# An antibody Fv against a response regulator from Candidatus Competibacteraceae bacterium

Target sequence: MIYVIDDDVSIRKALQRLLQSAGLPVCIFPSGDALLATVVPVAADCLIVDMHGPDGTGLELQQRLLQMGVRAPVIFTTGFDSEETRSKARQAGAVAFFLKPVDGQALLDAINSALEQAAP

Starting Fv, numbered sequentially along each chain: VH: QVQLVQSGAEVKKPGSSVKVSCRASGGTFSNYVVSWVRQAPGQGLEWMGGINTLFDTTHYAQKFQGRVTITADASTSTAYMELSSLRSEDTAVYYCARDYDRYIDFLKDARITFHYWGQGTLVTVSS VL: AIRMTQSPSSVSASVGDRVTITCRASQSIRRRLAWYQQKPGKAPKLLIYSASTLQSGVPSRFSGSGSGTDFTLTISSLQPEDFATYYCQQYYSNPLTFGPGTKVDIK

Computed backbone of the complex, before any changes:
């Protein structure tokens, strides 16, 4: 399952359509709280998380997932590019980091790469 | 758009060394991976090696191990490839290439596709 | 190292023809395959990555397919600007390796 967490409804729906058109199972959520009220991700899943910069809610979600023992790969998206943002995404254990607007084909490649690394 | 500009053509004698530079400009992210690919006249493409400056790793094709050194200078956005103990069969066009600059893959080291290519540098090794 | 082969080594075709180029890997590379176009005197240009994903700005007459060891590049209707040599490249494991190339001549 691919989980999309972004507070912008237009972005959530655009990513949902992209992923569905590629044959990927997807669920969308407006927040990390909404996600975790519904499901606990497993290692075979992948999360696409809006980061909201170096101190944003996306990093908080990743920290919560790690504390819960969740090992699903996380891909961050951001509207904000800085060395601090890139460094914090890496330190949080993300597998990839995208600047918005997200290239849909590059995102599909990154998801496939992330799922491949989680497989033996 | 990322643009890669390489140093000019060189003529070298057998046994000498060559150092080719590749300066990056433009783009949205700093791309952390630079690869070097060569093409002998009338021949195909051959990967020589690459450097990942995010992880401080360098990879070389076994054929070039011990003769090639790939380095990078982040302050000038420039990568270098030095090939030593030159032979006539090292006559080729040498390209630098980089990955896509709108995202960063923290899992792939030098295992990338080449979205951006330099113009190539002809190195001729002759007596 | 993963050995890459291509077939045919060259092809002559007319404008409007369908051209198919095959690439084989000596072991599974999953979908970690890219295709490049190179015109004489120019650097290669990325056409396709992840076996079937079209690079931005590449005409839709180009398509890629395959996974594992067998891959194809198809040009559905050959154009005069498609005269070039085409290379496949695996990026599954180091060292990265290219196929030997397929030259497409337009008559």
């Amino acid at each position: 399952m691919i989980y999309v967490i972004d507070d912008d409804v237009s972005i959530r729906k655009a990513l949902q359509r992209l992923l569905q058109s590629a044959g990927l199972p997807v669920c969308i959520f407006p927040s990390g709280d909404a996600l975790l009220a519904t499901v606990v991700p497993v290692a075979a899943d992948c999360l696409i998380v809006d980061m909201h910069g170096p101190d944003g809610t996306g990093l908080e979600l990743q920290q919560r997932l790690l504390q819960m023992g969740v090992r699903a790969p996380v891909i961050f998206t951001t509207g904000f590019d800085s060395e601090e943002t890139r460094s914090k995404a890496r330190q949080a254990g993300a597998v990839a980091f995208f600047l918005k607007p997200v290239d849909g084909q590059a995102l599909l490649d990154a998801i496939n790469s992330a799922l491949e690394q989680a497989a033996p | 758009q990322v643009q890669l500009v390489q140093s000019g053509a060189e003529v070298k004698k057998p046994g000498s060394s060559v150092k080719v530079s590749c300066r990056a400009s433009g783009g949205t992210f700093s791309n952390y991976v630079v690869s070097w690919v060569r093409q002998a006249p009338g021949q195909g493409l051959e990967w020589m090696g690459g450097i990942n400056t995010l992880f401080d790793t360098t990879h070389y094709a076994q054929k070039f191990q011990g003769r090639v050194t790939i380095t990078a200078d982040a302050s000038t956005s420039t990568a270098y490839m030095e090939l030593s103990s030159l032979r006539s069969e090292d006559t080729a066009v040498y390209y630098c290439a980089r990955d896509y600059d709108r995202y960063i893959d923290f899992l792939k080291d030098a295992r990338i596709t080449f979205h951006y290519w330099g113009q190539g540098t002809l190195v001729t090794v002759s007596s | 190292a993963i050995r890459m082969t291509q077939s045919p080594s060259s092809v002559s075709a007319s404008v409007g023809d369908r051209v198919t180029i095959t690439c084989r890997a000596s072991q599974s590379i999953r979908r970690r395959l890219a295709w490049y176009q190179q015109k004489p005197g120019k650097a290669p240009k990325l056409l396709i990555y992840s076996a079937s994903t079209l690079q931005s700005g590449v005409p839709s007459r180009f398509s890629g397919s395959g996974s594992g060891t067998d891959f194809t590049l198809t040009i559905s209707s050959l154009q005069p600007e498609d005269f070039a040599t085409y290379y496949c490249q695996q990026y599954y494991s180091n060292p990265l390796t290219f196929g030997p190339g397929t030259k497409v001549d337009i008559k």

All structures and binding outcomes here were predicted from computer models, not measured.

## CDR-H3 and its neighbors

The first mutant, heavy-chain R102Q+Y103I with light-chain T53Q, had much lower predicted affinity than the parent sequence. In the parent, heavy-chain Arg102 hydrogen-bonded to the target backbone at Leu99 and Lys100, Tyr103 lay against target Phe98 and Ala106, and light-chain Thr53 touched target Gln105. The mutant could not be placed reliably, leaving the responsible edit unclear.

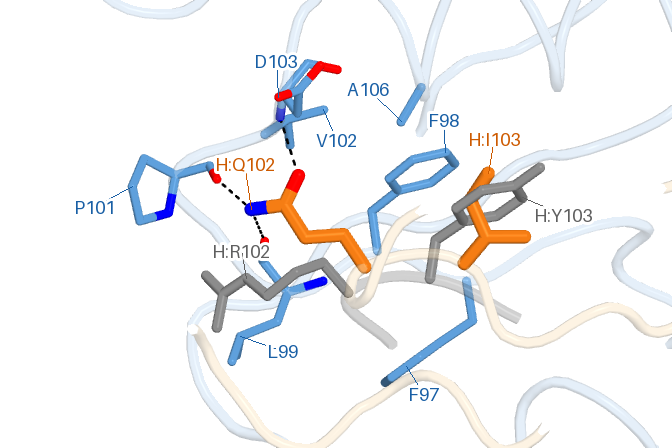
Heavy-chain R102Q+Y103I near target Phe98, Leu99 and Ala106, with old side chains gray, new ones orange and target residues blue. Only one of the repeated predictions is pictured each time, with dashes for its possible hydrogen bonds; the text follows the consensus of the predictions, so the two can differ.

Heavy-chain Y103L with light-chain L54Y was strongly disfavored by the calculation. Again, no dependable binding mode emerged. Light-chain Leu54 had made no lasting contact, so suspicion fell on heavy-chain 103, where leucine probably could not replace a broad aromatic ring against target Phe98.

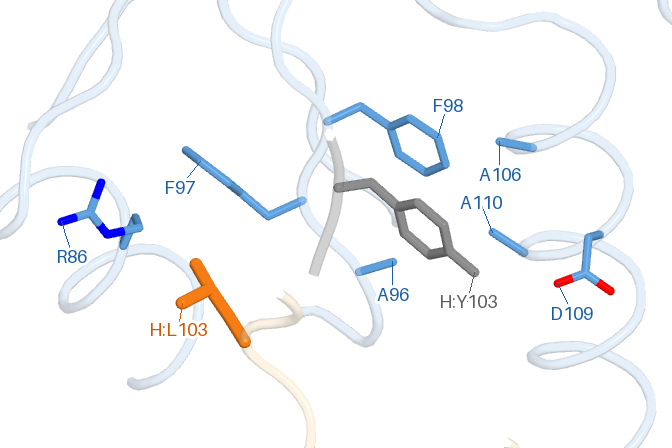
Heavy-chain Y103L, overlaid on the parent pose, near target Phe98 and Ala106.

Predicted affinity was lower for heavy-chain F29R+Y100H+K108R with light-chain Y92N. Heavy-chain Phe29 had touched target Asp81, Arg86, Phe97 and Leu99; arginine reached only Arg86, a like charge. Heavy-chain His100 lost tyrosine's contacts with target Asp103 and Ala106, while Arg108 preserved the salt bridge to target Asp109. Light-chain 92 stayed off the target. New hydrogen bonds, from heavy-chain Arg102 to the target Pro101 backbone and light-chain Tyr49 to target Asp103, apparently did not compensate.

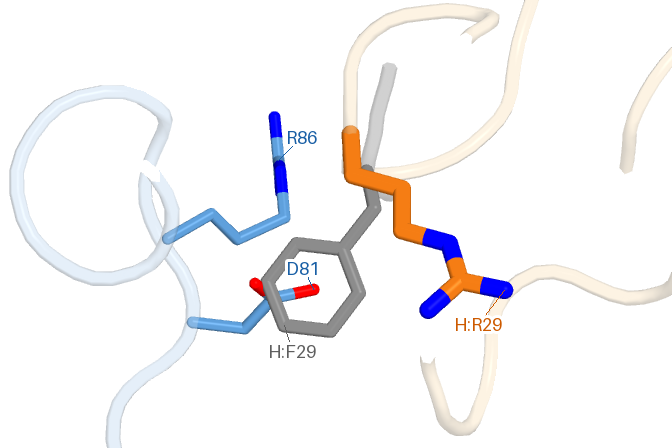
Heavy-chain F29R near target Asp81 and Arg86, with the parent overlaid on the new pose.

The calculation heavily disfavored heavy-chain Y103L+L107Y with light-chain R32Y+S50M. Besides the Tyr103 ring, these edits removed heavy-chain Leu107, which met target Val95 and Gln117, and the light-chain side chains that hydrogen-bonded to target Ser113 and Asp109. With no trustworthy pose, these losses could not be separated.

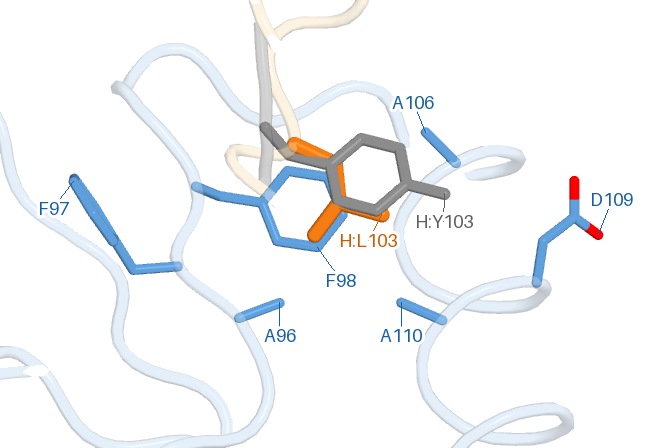
Heavy-chain Y103L near target Phe98, Ala106 and Asp109.

Heavy-chain F55Q+Y103K+I104P gave far lower predicted affinity. Its placement was uncertain. In the parent, Phe55 rested against target Arg90, while Ile104 touched target Arg86 and paired backbones with target Phe97. Proline lacks the amide hydrogen used in such pairing, and Lys103 would bring charge to a nonpolar patch, so either could have hurt.

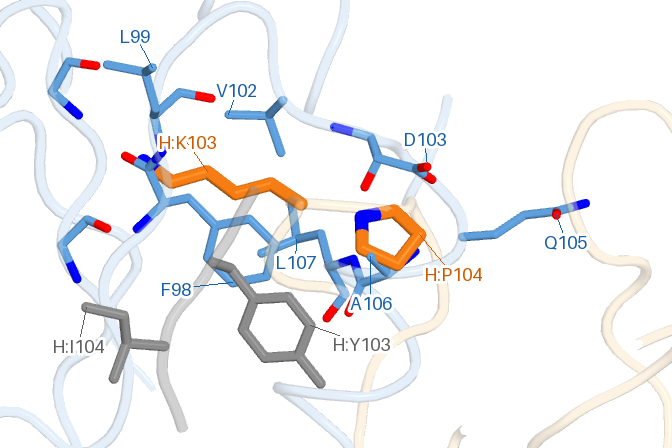
Heavy-chain Y103K+I104P, overlaid on the parent pose, near target Phe98, Leu99 and Ala106.

## The CDR loops around target Arg86 and Arg90

Heavy-chain F29Y+Y100S with light-chain R32H was favored by the calculation and became the parent sequence. Heavy-chain Tyr29 retained only target Asp81 and Arg86, Ser100 lost contact, and Phe106 left target Ala89. Light-chain His32 gave up the hydrogen bond to target Ser113 and merely grazed the surface. In return, heavy-chain Leu107 reached target Ser113 and light-chain Tyr49 hydrogen-bonded to target Asp103. These exchanges did not clearly explain the gain.

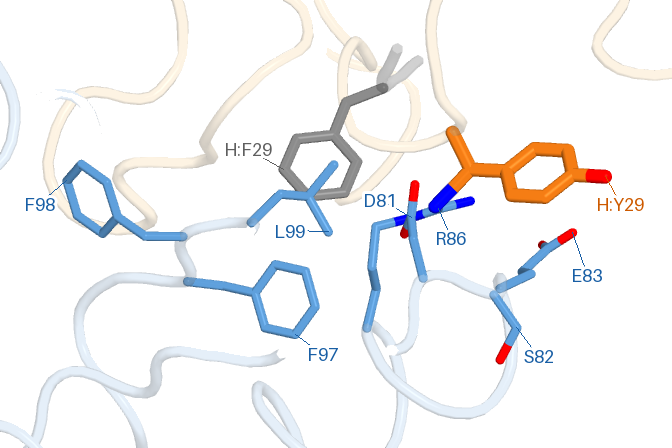
Heavy-chain F29Y near target Asp81, Arg86, Phe97 and Leu99.

With heavy-chain F55T+F106Y, predicted affinity was much lower. Thr55 no longer reached target Arg90. Tyr106 kept the backbone pairing with target Val95 and added a hydrogen bond to the target Arg86 backbone, but lost target Phe97. Heavy-chain Tyr29 also left target Arg86, and light-chain Tyr49 lost its bond to target Asp103. The new bond may not have repaid these losses.

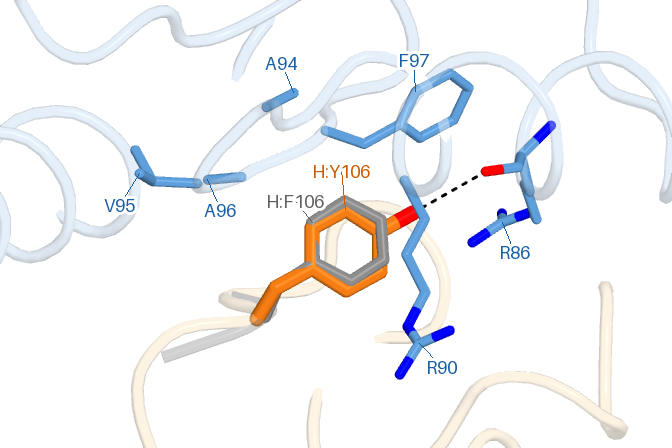
Heavy-chain F106Y near target Arg86, Arg90, Val95 and Phe97.

Heavy-chain F55T+R102K+F106Y with light-chain H32R had higher predicted affinity, and all four edits were carried forward. The pose shifted. Heavy-chain Lys102 traded arginine's backbone bonds for a salt bridge to target Asp103, and light-chain Arg32 formed another with target Glu116. Heavy-chain Tyr106 bonded to the target Arg86 backbone while touching both Ala89 and Phe97, although Thr55 remained out of contact.

Heavy-chain Tyr29 gained target Phe97 and a bond to the Leu99 backbone, and heavy-chain Tyr103 gained target Ala96. The heavy-chain Leu107 contact with target Ser113 and the light-chain Tyr49 bond to target Asp103 disappeared. Only R102K and H32R distinguished this mutant from the previous one, so together they reversed the outcome, perhaps by anchoring the new pose on acidic residues.

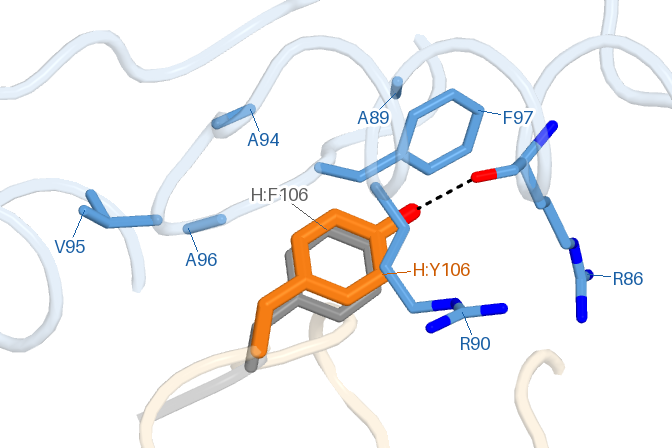
Heavy-chain F106Y near target Arg86, Ala89, Val95 and Phe97.

## CDR-H3 and the light-chain edge

Predicted affinity was sharply lower for heavy-chain L107E with light-chain R32K+T53S. Heavy-chain Glu107 lost target Gln117 and placed a charge beside nonpolar Val95. Light-chain Lys32 did not sustain the salt bridge to target Glu116, suggesting that positive charge alone was insufficient, while Ser53 still touched target Gln105. Heavy-chain Tyr29 also lost its hydrogen bond, and light-chain Tyr49 its packing against target Asp109.

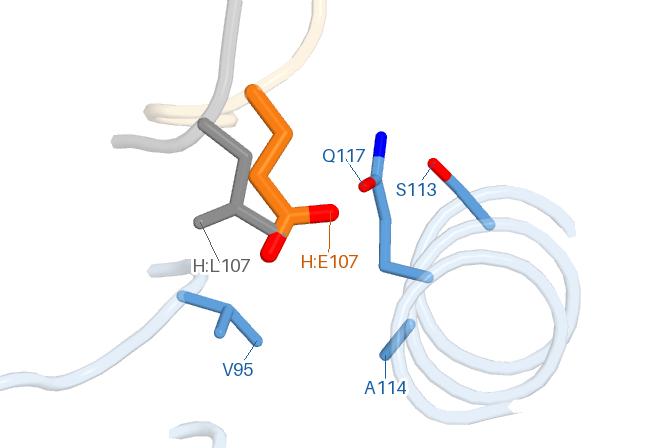
Heavy-chain L107E near target Val95, Ser113 and Gln117.

Heavy-chain S100Y+I104V+Y106F was strongly disfavored by the calculation. Tyr100 found no persistent partner. Val104, one carbon shorter than isoleucine, held target Phe97 but lost Arg86. Phe106 kept its packing but lacked the hydroxyl that had bonded to the target Arg86 backbone. Heavy-chain Lys102 also lost its salt bridge, so several modest losses may have accumulated.

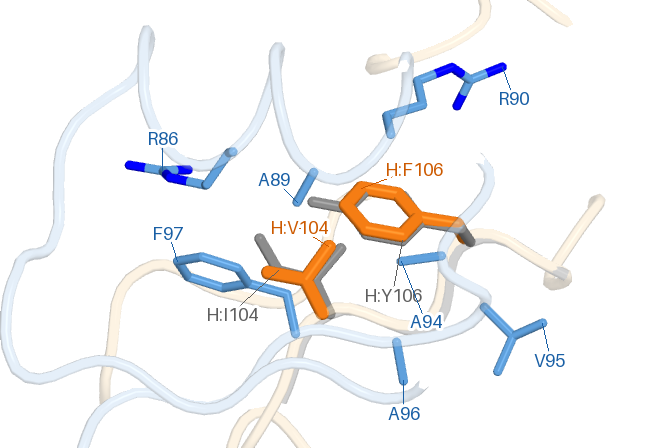
Heavy-chain I104V+Y106F near target Arg86, Val95 and Phe97.

The calculation favored heavy-chain S100E+I112V, making it the parent sequence. Neither position touched the target consistently before or after, so contacts did not explain the result. An indirect effect on the shape of CDR-H3 was one possibility.

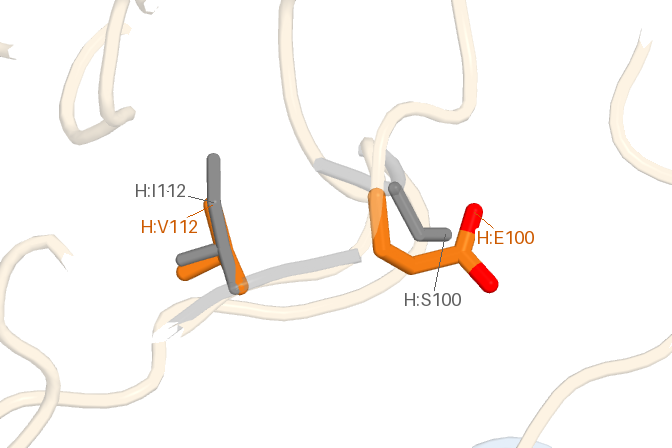
Heavy-chain S100E+I112V, with no target residue close enough to be drawn.

## The heavy-chain loops around target Phe97 and Phe98

Heavy-chain L54M+I104V+L107I had far lower predicted affinity. The original residues had met target Arg90, Arg86 and Phe97, and Val95 and Gln117, respectively. All three replacements were hydrophobic, yet no reliable pose emerged, suggesting that length and branching mattered at one or more of these sites.

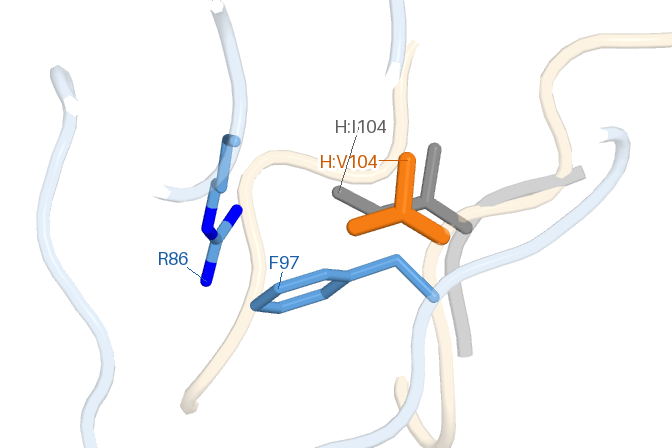
Heavy-chain I104V near target Arg86 and Phe97.

Predicted affinity was also much lower with heavy-chain I104D+Y106R. The model could not settle on a placement. Both original side chains had covered target Phe97, with Tyr106 extending over Ala94, Val95 and Ala96. Burying charged groups on this largely nonpolar surface was probably costly.

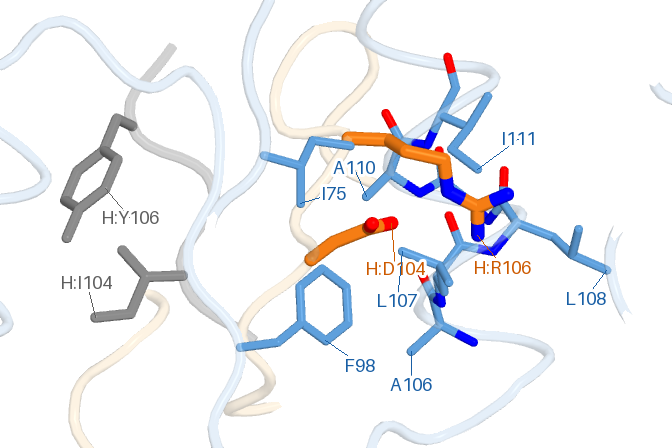
Heavy-chain I104D+Y106R, overlaid on the parent pose, near target Phe98, Ala106 and Asp109.

For heavy-chain Y29T+S30G+L54D, the calculation was strongly unfavorable. Tyr29 had covered target Phe97 and Leu99, Ser30 had brushed target Arg86, and Leu54 had rested against target Arg90. Threonine offers much less surface than tyrosine, and aspartate lacks leucine's nonpolar bulk, but the uncertain pose left these explanations tentative.

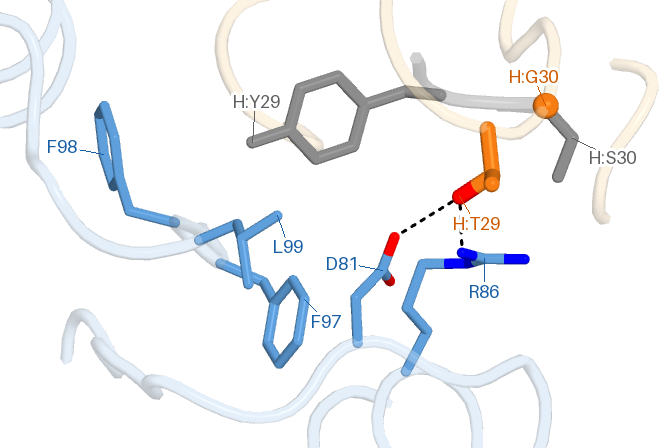
Heavy-chain Y29T+S30G near target Arg86, Phe97 and Leu99.

Heavy-chain Y29F+Y103I gave much lower predicted affinity. No credible pose was found. Phe29 lacked the hydroxyl for bonding to the target Leu99 backbone, and Ile103 replaced a ring spanning target Ala96, Phe98, Ala106 and Ala110. Since phenylalanine at 29 had been compatible with the starting interface, position 103 seemed the likelier cause.

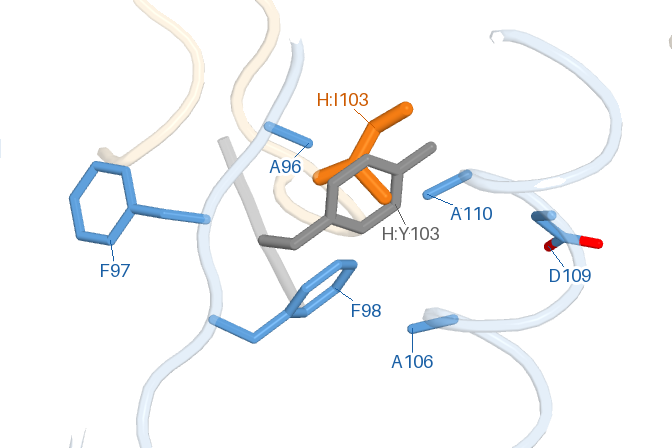
Heavy-chain Y103I near target Ala96, Phe98, Ala106 and Ala110.

The calculation strongly disfavored heavy-chain E100Y+K102G+I104V+Y106F. Glu100 had no regular partner, but the other edits removed the lysine paired with target Asp103 and trimmed two side chains that reached target Arg86. These losses plausibly explained why the mutant had no well-defined placement.

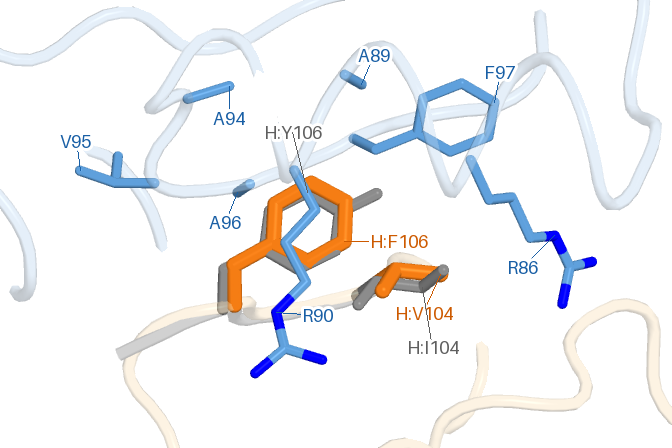
Heavy-chain I104V+Y106F near target Arg86, Ala89 and Phe97.

Predicted affinity was far lower for heavy-chain Y103H+D105W+L107S with light-chain R30D. Here too the pose was unresolved. Smaller, more polar residues at heavy-chain 103 and 107 probably covered target Phe98 and Val95 poorly. Trp105 added bulk where aspartate had only skimmed the target, and light-chain Asp30 may have been repelled by target Glu116.

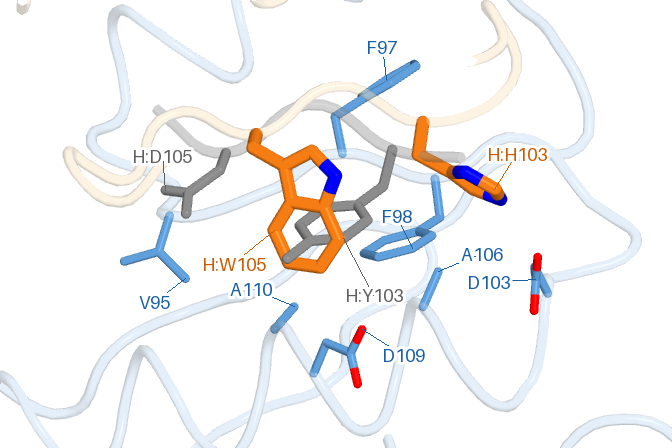
Heavy-chain Y103H+D105W near target Val95, Phe98 and Asp109.

## What the target wants from a binder

The best design was the S100E+I112V mutant, with a confidently modelled interface and much higher predicted affinity than the starting Fv. Overall it carried heavy-chain F29Y+F55T+Y100E+R102K+F106Y+I112V and the original light chain.

Final Fv: VH: QVQLVQSGAEVKKPGSSVKVSCRASGGTYSNYVVSWVRQAPGQGLEWMGGINTLTDTTHYAQKFQGRVTITADASTSTAYMELSSLRSEDTAVYYCARDEDKYIDYLKDARVTFHYWGQGTLVTVSS VL: AIRMTQSPSSVSASVGDRVTITCRASQSIRRRLAWYQQKPGKAPKLLIYSASTLQSGVPSRFSGSGSGTDFTLTISSLQPEDFATYYCQQYYSNPLTFGPGTKVDIK

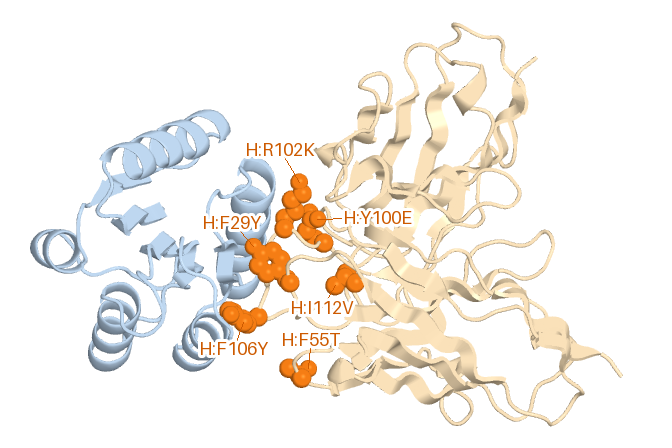
The final complex, with the target pale blue, the binder pale orange and side chains that differ from the start as orange spheres.

Because edits always came in groups, preferences at single positions remain inferences. The predictions favored a hydrophobic CDR-H3 lying along the target strand and pairing backbones with Val95 and Phe97. On the heavy chain, that meant Tyr103 over target Phe98, Ile104 against Arg86 and Phe97, and Leu107 against Val95 and Gln117. Every mutant that replaced one of these three was strongly disfavored.

Heavy-chain 29 and 106 appeared to suit aromatic rings, with tyrosines bonding to the target backbone at Leu99 and Arg86 in the final pose, while heavy-chain Leu54 covered target Arg90. Charge was favored at the edges, where heavy-chain Lys102 met target Asp103 and light-chain Arg32 met target Glu116; Tyr106 was favored only alongside that pair. Light-chain Tyr49 and Thr53 completed the rim at target Asp109 and Gln105.

The predictions argued against charges on the nonpolar center, proline in the paired backbone, and trimming or reshaping the core side chains, even with seemingly conservative replacements.